Engineer: What is the target?

Analyst: Mitochondrial inner membrane protease subunit 2 from Rhabditomorpha, possibly just one domain of it. The site is largely hydrophobic, with exposed tryptophans and prolines beside a sheet and an N-terminal helix. All structures and binding outcomes here are computed from modelled complexes, not measured.

Engineer: The target sequence is MLRFTVRMASSACVAVTMFDVVGHPAVVTGASMAPTLEGSDARWWHRDLVWLTPWGTHKPRVGDVITFVSPREPDKIHIKRVTAVEGEIVRPKHRNELLLVPKGCCWMESDNPVNANDSNIYGPVSRGLMKNRATHVIWPPSRWQRL

The starting binder, our parent sequence, is MMKLLKKIEKILEKNPKDYKKAIKKIRKELKKTKDKKDRKLIKIILEMVIEDANKNEGVKLSLKDV

Folding the sequences together gives this model.
């Protein structure tokens, strides 16, 4: 028996292809990626809208902006920048020591240095927690950019 | 595309709490727009307005109903 389930949410239809990649839109929330991403304004249309794709999360590269499950708050999704990949050495900001980024992990940092809740707090992030890569800011028009 | 997006932005700025008015005006822009990529982006923005309206007013609106 062939069971066909149509999960037709308006967002799902738009998620098929945009900017030559499969993905979906998401509104940035919070200040952690400021000034790269604007997510603090109460008015959602003043916040950045990004295009998220699952493509490329299996082999993250330094500079990629990636959404991932928070290691300390499993119900929450963080968006941060990859600043180091497996096999690279980092110096966590609050520690006077060097750490080797383990195999299968990345070092994820906020672009906003103020009170950053990132790998400097919770350590390397497993690729298994990564959900999407942010490819573009697609709204507002004045902030359109490739990430 | 940028001209069109700036027009949509102005509609939102002029109608920050009047969701029905904003939705109506954005839908008019969608009907005028023939470019496939432009239509997709307008639909994304329209859906976000509808979702915001549903959260704030407790009304169930959809892209089909608007």
């Amino acid at each position: 028996m062939l069971r066909f389930t149509v999960r037709m949410a308006s967002s799902a239809c738009v998620a098929v292809t945009m900017f030559d990649v499969v993905g979906h839109p998401a509104v940035v929330t919070g200040a952690s990626m400021a000034p790269t991403l604007e997510g603090s304004d109460a008015r959602w249309w003043h916040r950045d809208l990004v295009w998220l794709t699952p493509w490329g999360t299996h082999k993250p590269r330094v500079g990629d902006v990636i959404t991932f499950v928070s290691p300390r708050e499993p119900d929450k999704i963080h968006i941060k920048r990859v600043t180091a990949v497996e096999g690279e050495i980092v110096r966590p900001k609050h520690r006077n020591e060097l750490l080797l980024v383990p195999k299968g992990c990345c070092w994820m940092e906020s672009d906003n240095p103020v009170n950053a809740n990132d790998s400097n707090i919770y350590g390397p992030v497993s690729r298994g927690l990564m959900k999407n890569r942010a490819t573009h800011v697609i709204w507002p028009p004045s902030r359109w950019q490739r990430l | 595309m940028m001209k069109l997006l700036k027009k949509i932005e102005k509609i939102l700025e002029k109608n920050p709490k009047d969701y029905k008015k904003a939705i109506k005006k954005i839908r008019k822009e969608l009907k005028k727009t023939k470019d496939k990529k432009d239509r997709k982006l307008i639909k994304i923005i329209l859906e976000m307005v509808i979702e915001d309206a549903n959260k704030n007013e407790g009304v169930k609106l959809s892209l089909k109903d608007v």

How do they meet?

Analyst: The binder's first helix lies against target Trp44, Trp45, Trp139 and Pro141. Its third helix runs from target Ser10 and Met18 across the sheet residues Pro25, Val27 and Leu49 to Trp44.

Engineer: What's the binding outcome of L5I+E51N?

Analyst: A large predicted reduction. In the parent, binder Leu5, in the first helix, rests on target Trp139 and Pro141, while Glu51, in the third, has no steady contact. The variant has no reliable pose. Isoleucine branches nearer the backbone and may fit poorly, though the two mutations can't be separated.

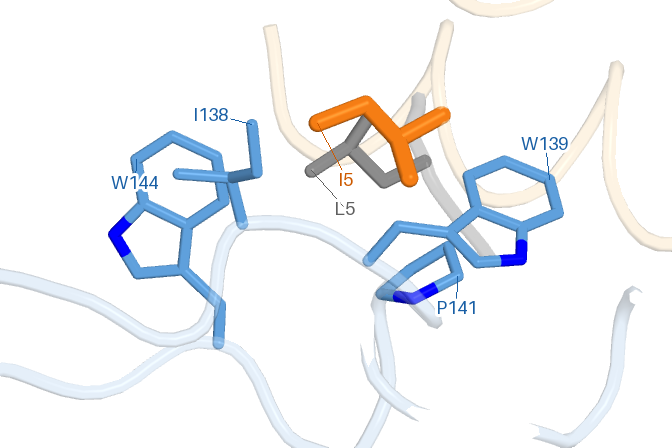
L5I near target Ile138, Trp139, Pro141 and Trp144, with the old side chain gray, the new one orange and target residues blue. In every panel, a dashed line is a polar contact in that particular model; the description keeps to bonds found in a majority of the models.

Engineer: Does L41F+E51R help or hurt binding?

Analyst: Neither, by prediction. In the third helix, binder Leu41 touches target Ile138, and Phe41 reaches Met18 and Trp139 as well. Binder Arg51 hydrogen-bonds to the target's Arg7 backbone and touches Met8. The added contacts bring no evident benefit.

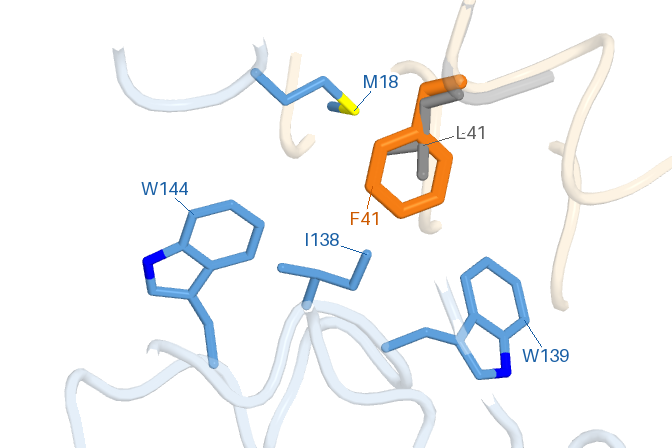
L41F with target Met18, Ile138, Trp139 and Trp144.

Engineer: Can E13K+L41I out-bind the parent sequence?

Analyst: No, a tie is predicted. Binder Glu13, in the first helix, hydrogen-bonds to target Trp45 and His46, whereas Lys13 holds nothing steadily. The pose shifts, and Ile41 trades target Ile138 for Pro25. A new hydrogen bond from binder Glu9 to target Ser142 may help compensate.

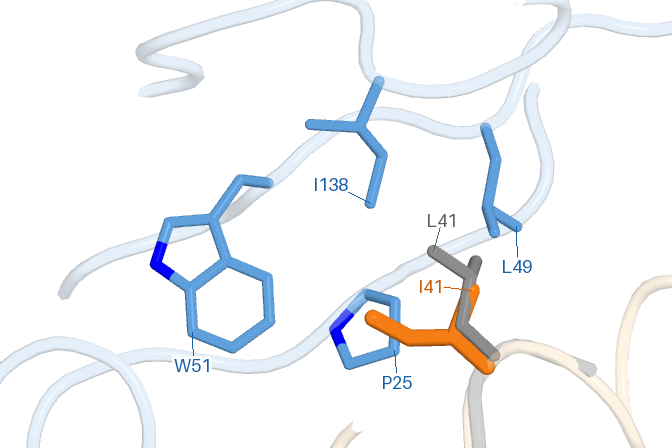
L41I with target Pro25, Leu49, Trp51 and Ile138, the old binder overlaid on the new pose.

Engineer: I'm thinking about L12I+E47P. Is it worth it?

Analyst: Not for binding; no change is expected. Like Leu12, binder Ile12 in the first helix meets target Trp44, Trp45 and Trp139. In the third helix, Pro47 gives up Glu47's hydrogen bonds to the target backbone at Ser10 and Ser11. The binder shifts and again bonds to Ser142, so those older bonds look replaceable.

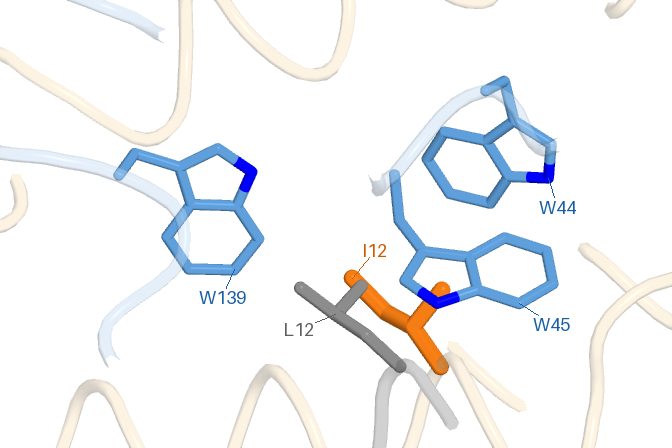
L12I with target Trp44, Trp45 and Trp139, the old binder overlaid on the new pose.

Engineer: Does K43R+E51D improve affinity?

Analyst: No, predicted affinity is steady. Both third-helix mutations preserve charge at positions with no steady target contact. Binder Arg43 still has none, and Asp51 only grazes target Arg7.

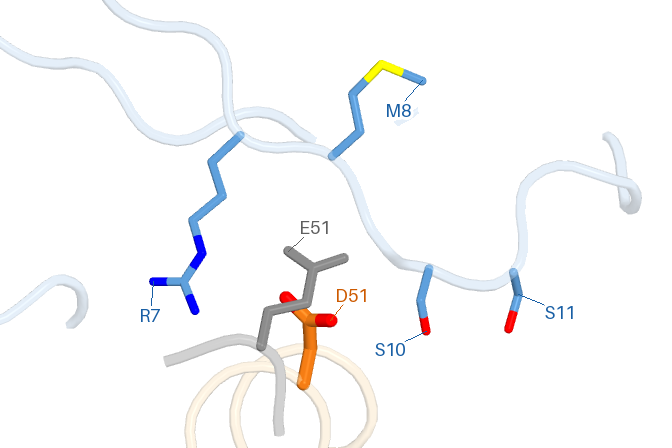
E51D with target Arg7, Met8, Ser10 and Ser11.

Engineer: Up, down or flat: binding after E9P+K40L?

Analyst: Down, in the prediction, with no dependable pose. In the parent, binder Glu9 lies against target Trp139 and Pro141, and Lys40 hydrogen-bonds to the Thr17 backbone and touches Met18. Proline may disrupt the first helix, and leucine's side chain cannot hydrogen-bond. Either could matter.

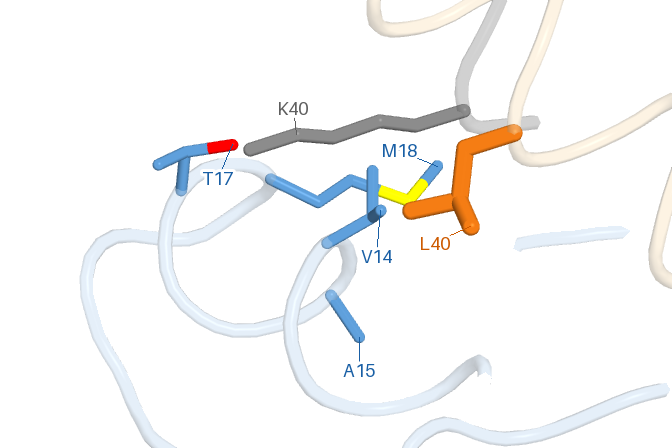
K40L with target Val14, Ala15, Thr17 and Met18.

Engineer: What's the outcome of E9Q+E47K?

Analyst: A predicted reduction, and the pose is uncertain. Binder Gln9 keeps glutamate's shape beside target Pro141 but loses its charge. Lys47 reverses a charge near the target's N-terminal region, whose arginines might repel it. Neither mutation is isolated.

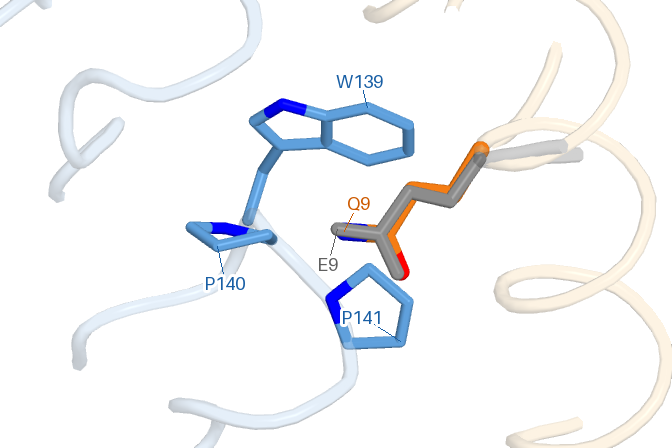
E9Q with target Trp139, Pro140 and Pro141.

Engineer: Does L41K+L63M help or hurt?

Analyst: It is predicted to hurt, leaving no clear pose. Binder Leu63 sits in a loop without steady target contact. I suspect Lys41 more, since it puts a charge where leucine meets the target's hydrophobic Ile138.

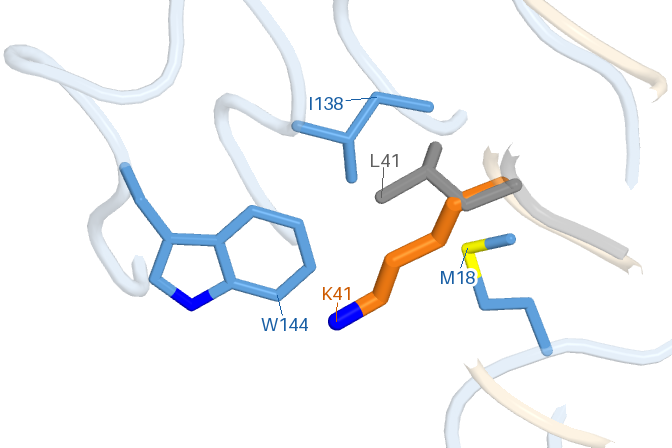
L41K with target Met18, Ile138 and Trp144.

Engineer: Can M2I+L5Y out-bind the parent sequence?

Analyst: No, it is predicted to fall short, without a trustworthy pose. Binder Met2, early in the first helix, lies on target Pro141 and Trp144, with Leu5 alongside on Trp139 and Pro141. A stiffer isoleucine and a bulkier tyrosine may both fit these rings less well.

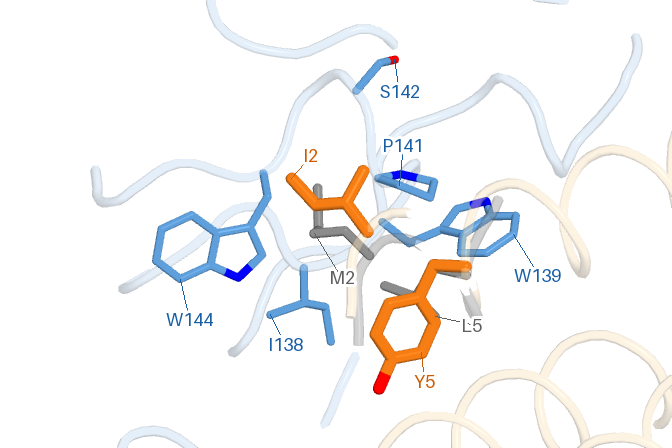
M2I+L5Y with target Ile138, Trp139, Pro141, Ser142 and Trp144.

Engineer: Is L5S+L41V worth trying?

Analyst: Probably not; binding is predicted to fall, and the placement is unreliable. Both binder side chains shrink, presumably covering less of target Trp139, Pro141 and Ile138. Isoleucine, tyrosine and serine at position 5 all appear in losing designs, suggesting that leucine's shape matters, though each comes with another mutation.

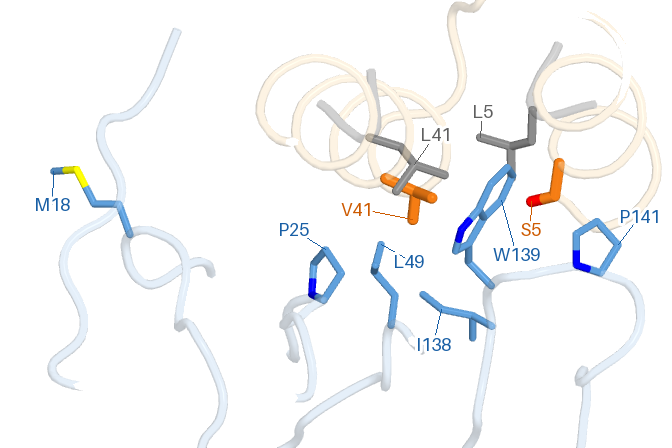
L5S+L41V with target Met18, Pro25, Leu49, Ile138, Trp139 and Pro141.

Engineer: Does I45R+E51D improve affinity?

Analyst: No, predicted affinity drops sharply, and no convincing pose emerges. E51D is tolerated alongside K43R, which points to I45R. Binder Ile45, in the third helix, sits against target Trp139, and arginine probably forces a charge into that hydrophobic contact.

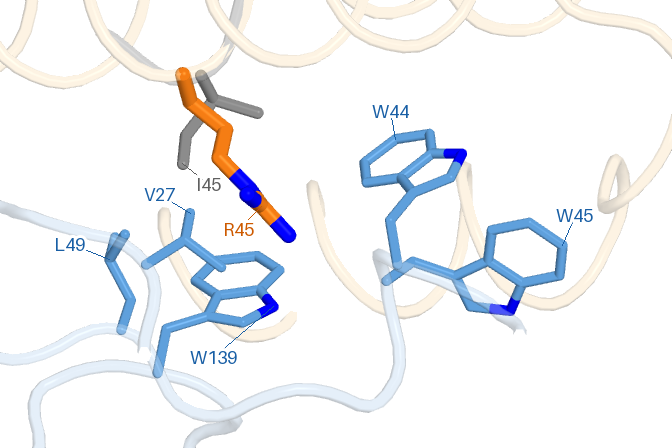
I45R with target Val27, Trp44, Trp45, Leu49 and Trp139.

Engineer: Up, down or flat after L12A+E47N?

Analyst: Flat, as modelled. Binder Ala12 keeps target Trp44 and Trp45 but loses Trp139, and Asn47 merely brushes Phe4 in place of bonding to Ser10 and Ser11. The pose shifts and binder Glu13 loses its hydrogen bonds. New contacts may compensate: binder Glu9 with target Ser142, Ile44 with Leu49, and Ile45 with Trp44.

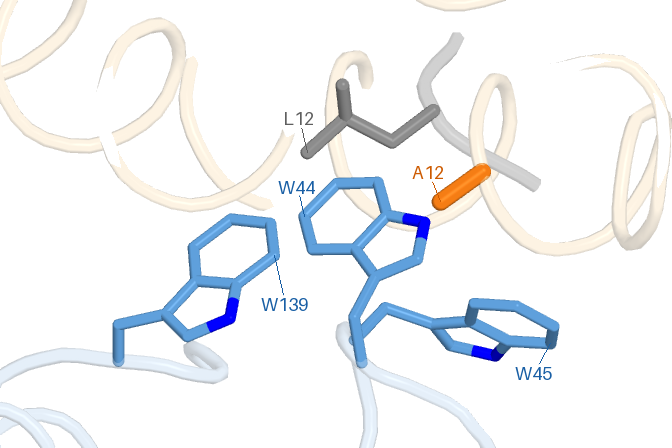
L12A with target Trp44, Trp45 and Trp139.

Engineer: What's the binding outcome of I8L+E9L?

Analyst: A large predicted reduction, with the pose unresolved. In the parent, both first-helix residues touch target Trp139. Leu8 changes the shape of that contact, and Leu9 removes a carboxylate. Every design replacing binder Glu9 fares worse, which hints that its acidic group matters, without isolating it.

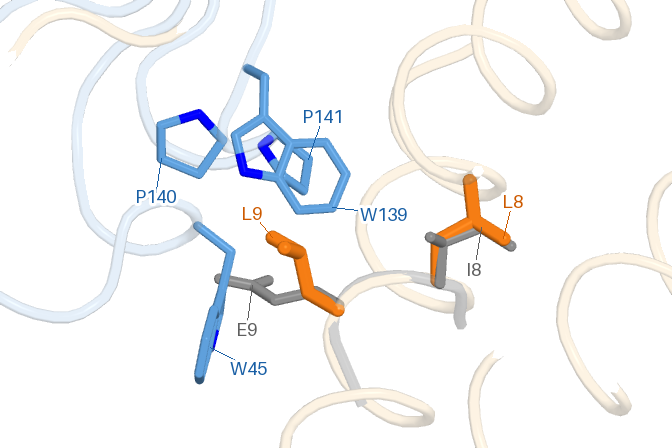
I8L+E9L with target Trp45, Trp139, Pro140 and Pro141, the variant overlaid on the earlier design's pose.

Engineer: Does L12F+K37P help or hurt?

Analyst: It helps greatly in the prediction, and this design becomes the parent sequence. Binder Phe12 meets target Trp44, Trp45 and Trp139, as leucine does. Smaller residues are tolerated here, but an aromatic ring plausibly fills the space better. Position 37, in the third helix, has no steady target contact before or after, though proline could affect the helix and share the credit. The pose shifts: binder Glu9 hydrogen-bonds to target Ser142, Met1 reaches Met18, and Ile44 leaves Pro25.

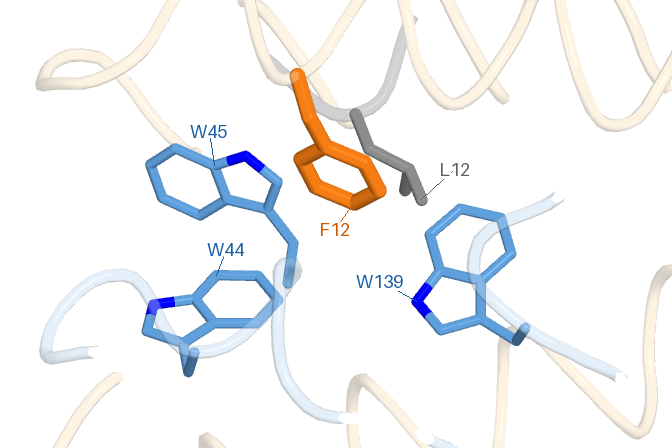
L12F with target Trp44, Trp45 and Trp139.

Engineer: Can I26L+I44F out-bind this new parent?

Analyst: No, it is predicted to fall far short. Binder position 26, in the second helix, stays clear of the target. In the third helix, Ile44 has no steady contact in this parent, while Phe44 reaches target Thr5, Met8, Pro25, Ala26, Val27 and Leu49. But the binder adopts a different pose, so these contacts may come at the expense of the earlier fit.

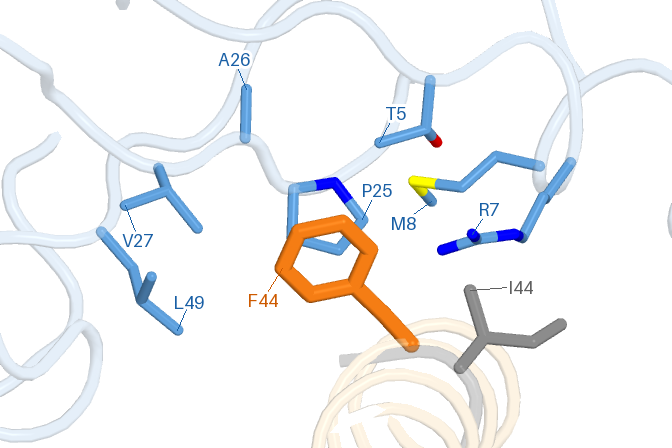
I44F with target Thr5, Arg7, Met8, Pro25, Ala26, Val27 and Leu49.

Engineer: What about D35S+I44F? Worth it?

Analyst: Probably not; binding is predicted to fall steeply. Binder position 35, in a loop, makes no steady target contact either way. Phe44 lands on target Pro25, Val27 and Leu49, and the pose shifts. Binder Met1 and Leu41 both lose target Met18, and Met1 also loses Trp144. Seating the ring there may pull the binder off that edge.

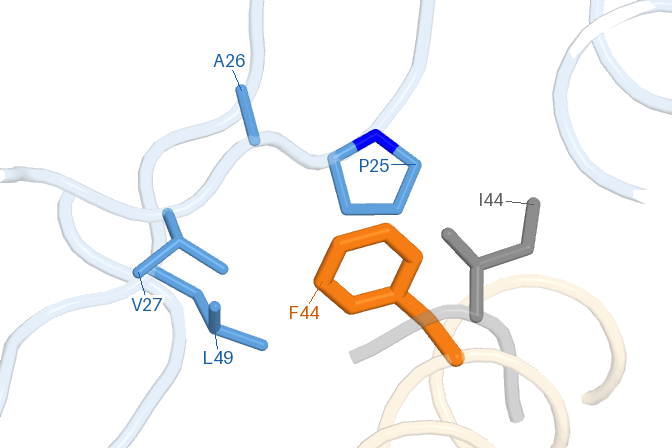
I44F with target Pro25, Ala26, Val27 and Leu49, the old binder overlaid on the new pose.

Engineer: Does L41I+I44F improve affinity?

Analyst: Yes, predicted affinity improves greatly, and this becomes the parent sequence. Binder Leu41 touches target Val14 and Met18, while Ile41 takes Thr17 and Met18. Phe44 now settles against target Ser10, Ser11, Val14, Pro25 and Trp51, between helix and sheet. Isoleucine, a turn away, may free room by Val14 for the ring. I44F loses with other partners and L41I appears in an earlier tie, so the gain seems to depend on the pairing.

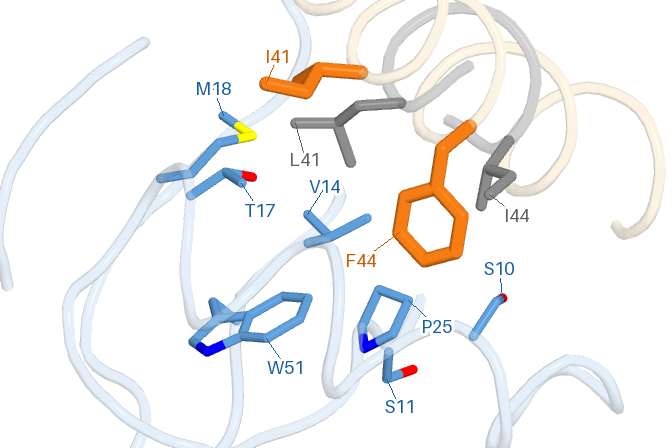
L41I+I44F with target Ser10, Ser11, Val14, Thr17, Met18, Pro25 and Trp51.

Engineer: Which design is best overall?

Analyst: The one carrying L12F+K37P+L41I+I44F, predicted to bind far better than the start, with a confidently modelled interface. Its sequence is MMKLLKKIEKIFEKNPKDYKKAIKKIRKELKKTKDKPDRKIIKFILEMVIEDANKNEGVKLSLKDV

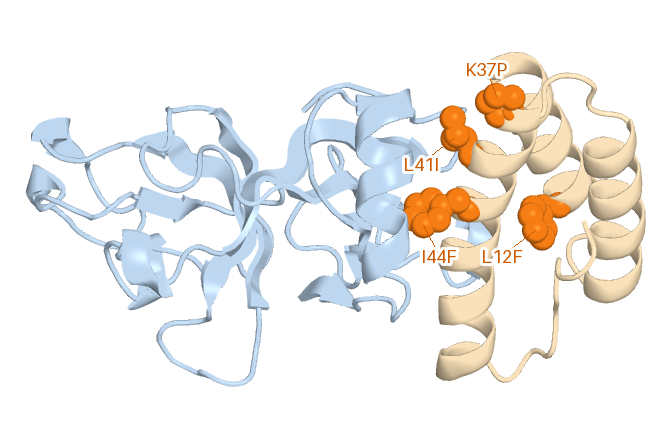
The whole final complex, with the target pale blue, the binder pale orange and side chains that differ from the start as orange spheres.

Engineer: So what does this target want from a binder?

Analyst: The predictions favor a hydrophobic face with well-placed aromatic rings. Binder Phe12 sits among target Trp44, Trp45 and Trp139, and Phe44, paired with Ile41, fits between the target's N-terminal helix and sheet. They also favor keeping binder Met2, Leu5, Ile8 and Ile45, which cover target Trp139, Pro141 and Trp144.

Around that face, they favor binder Glu9, which hydrogen-bonds to target Ser142. Other acidic residues form modelled salt bridges: binder Glu47 and Glu51 with target Arg7, Asp52 with Arg3, and Glu57 with Arg47. Positions 47 and 51 tolerate some substitutions in the starting binder, so those bridges may be secondary.

The predictions argue against positive charge at binder positions 41 and 45, replacing Leu5 or Glu9, and adding Phe44 without adjusting position 41. Since mutations come in pairs, these remain inferences. Extra bulk appears useful only where the rest of the interface can accommodate it.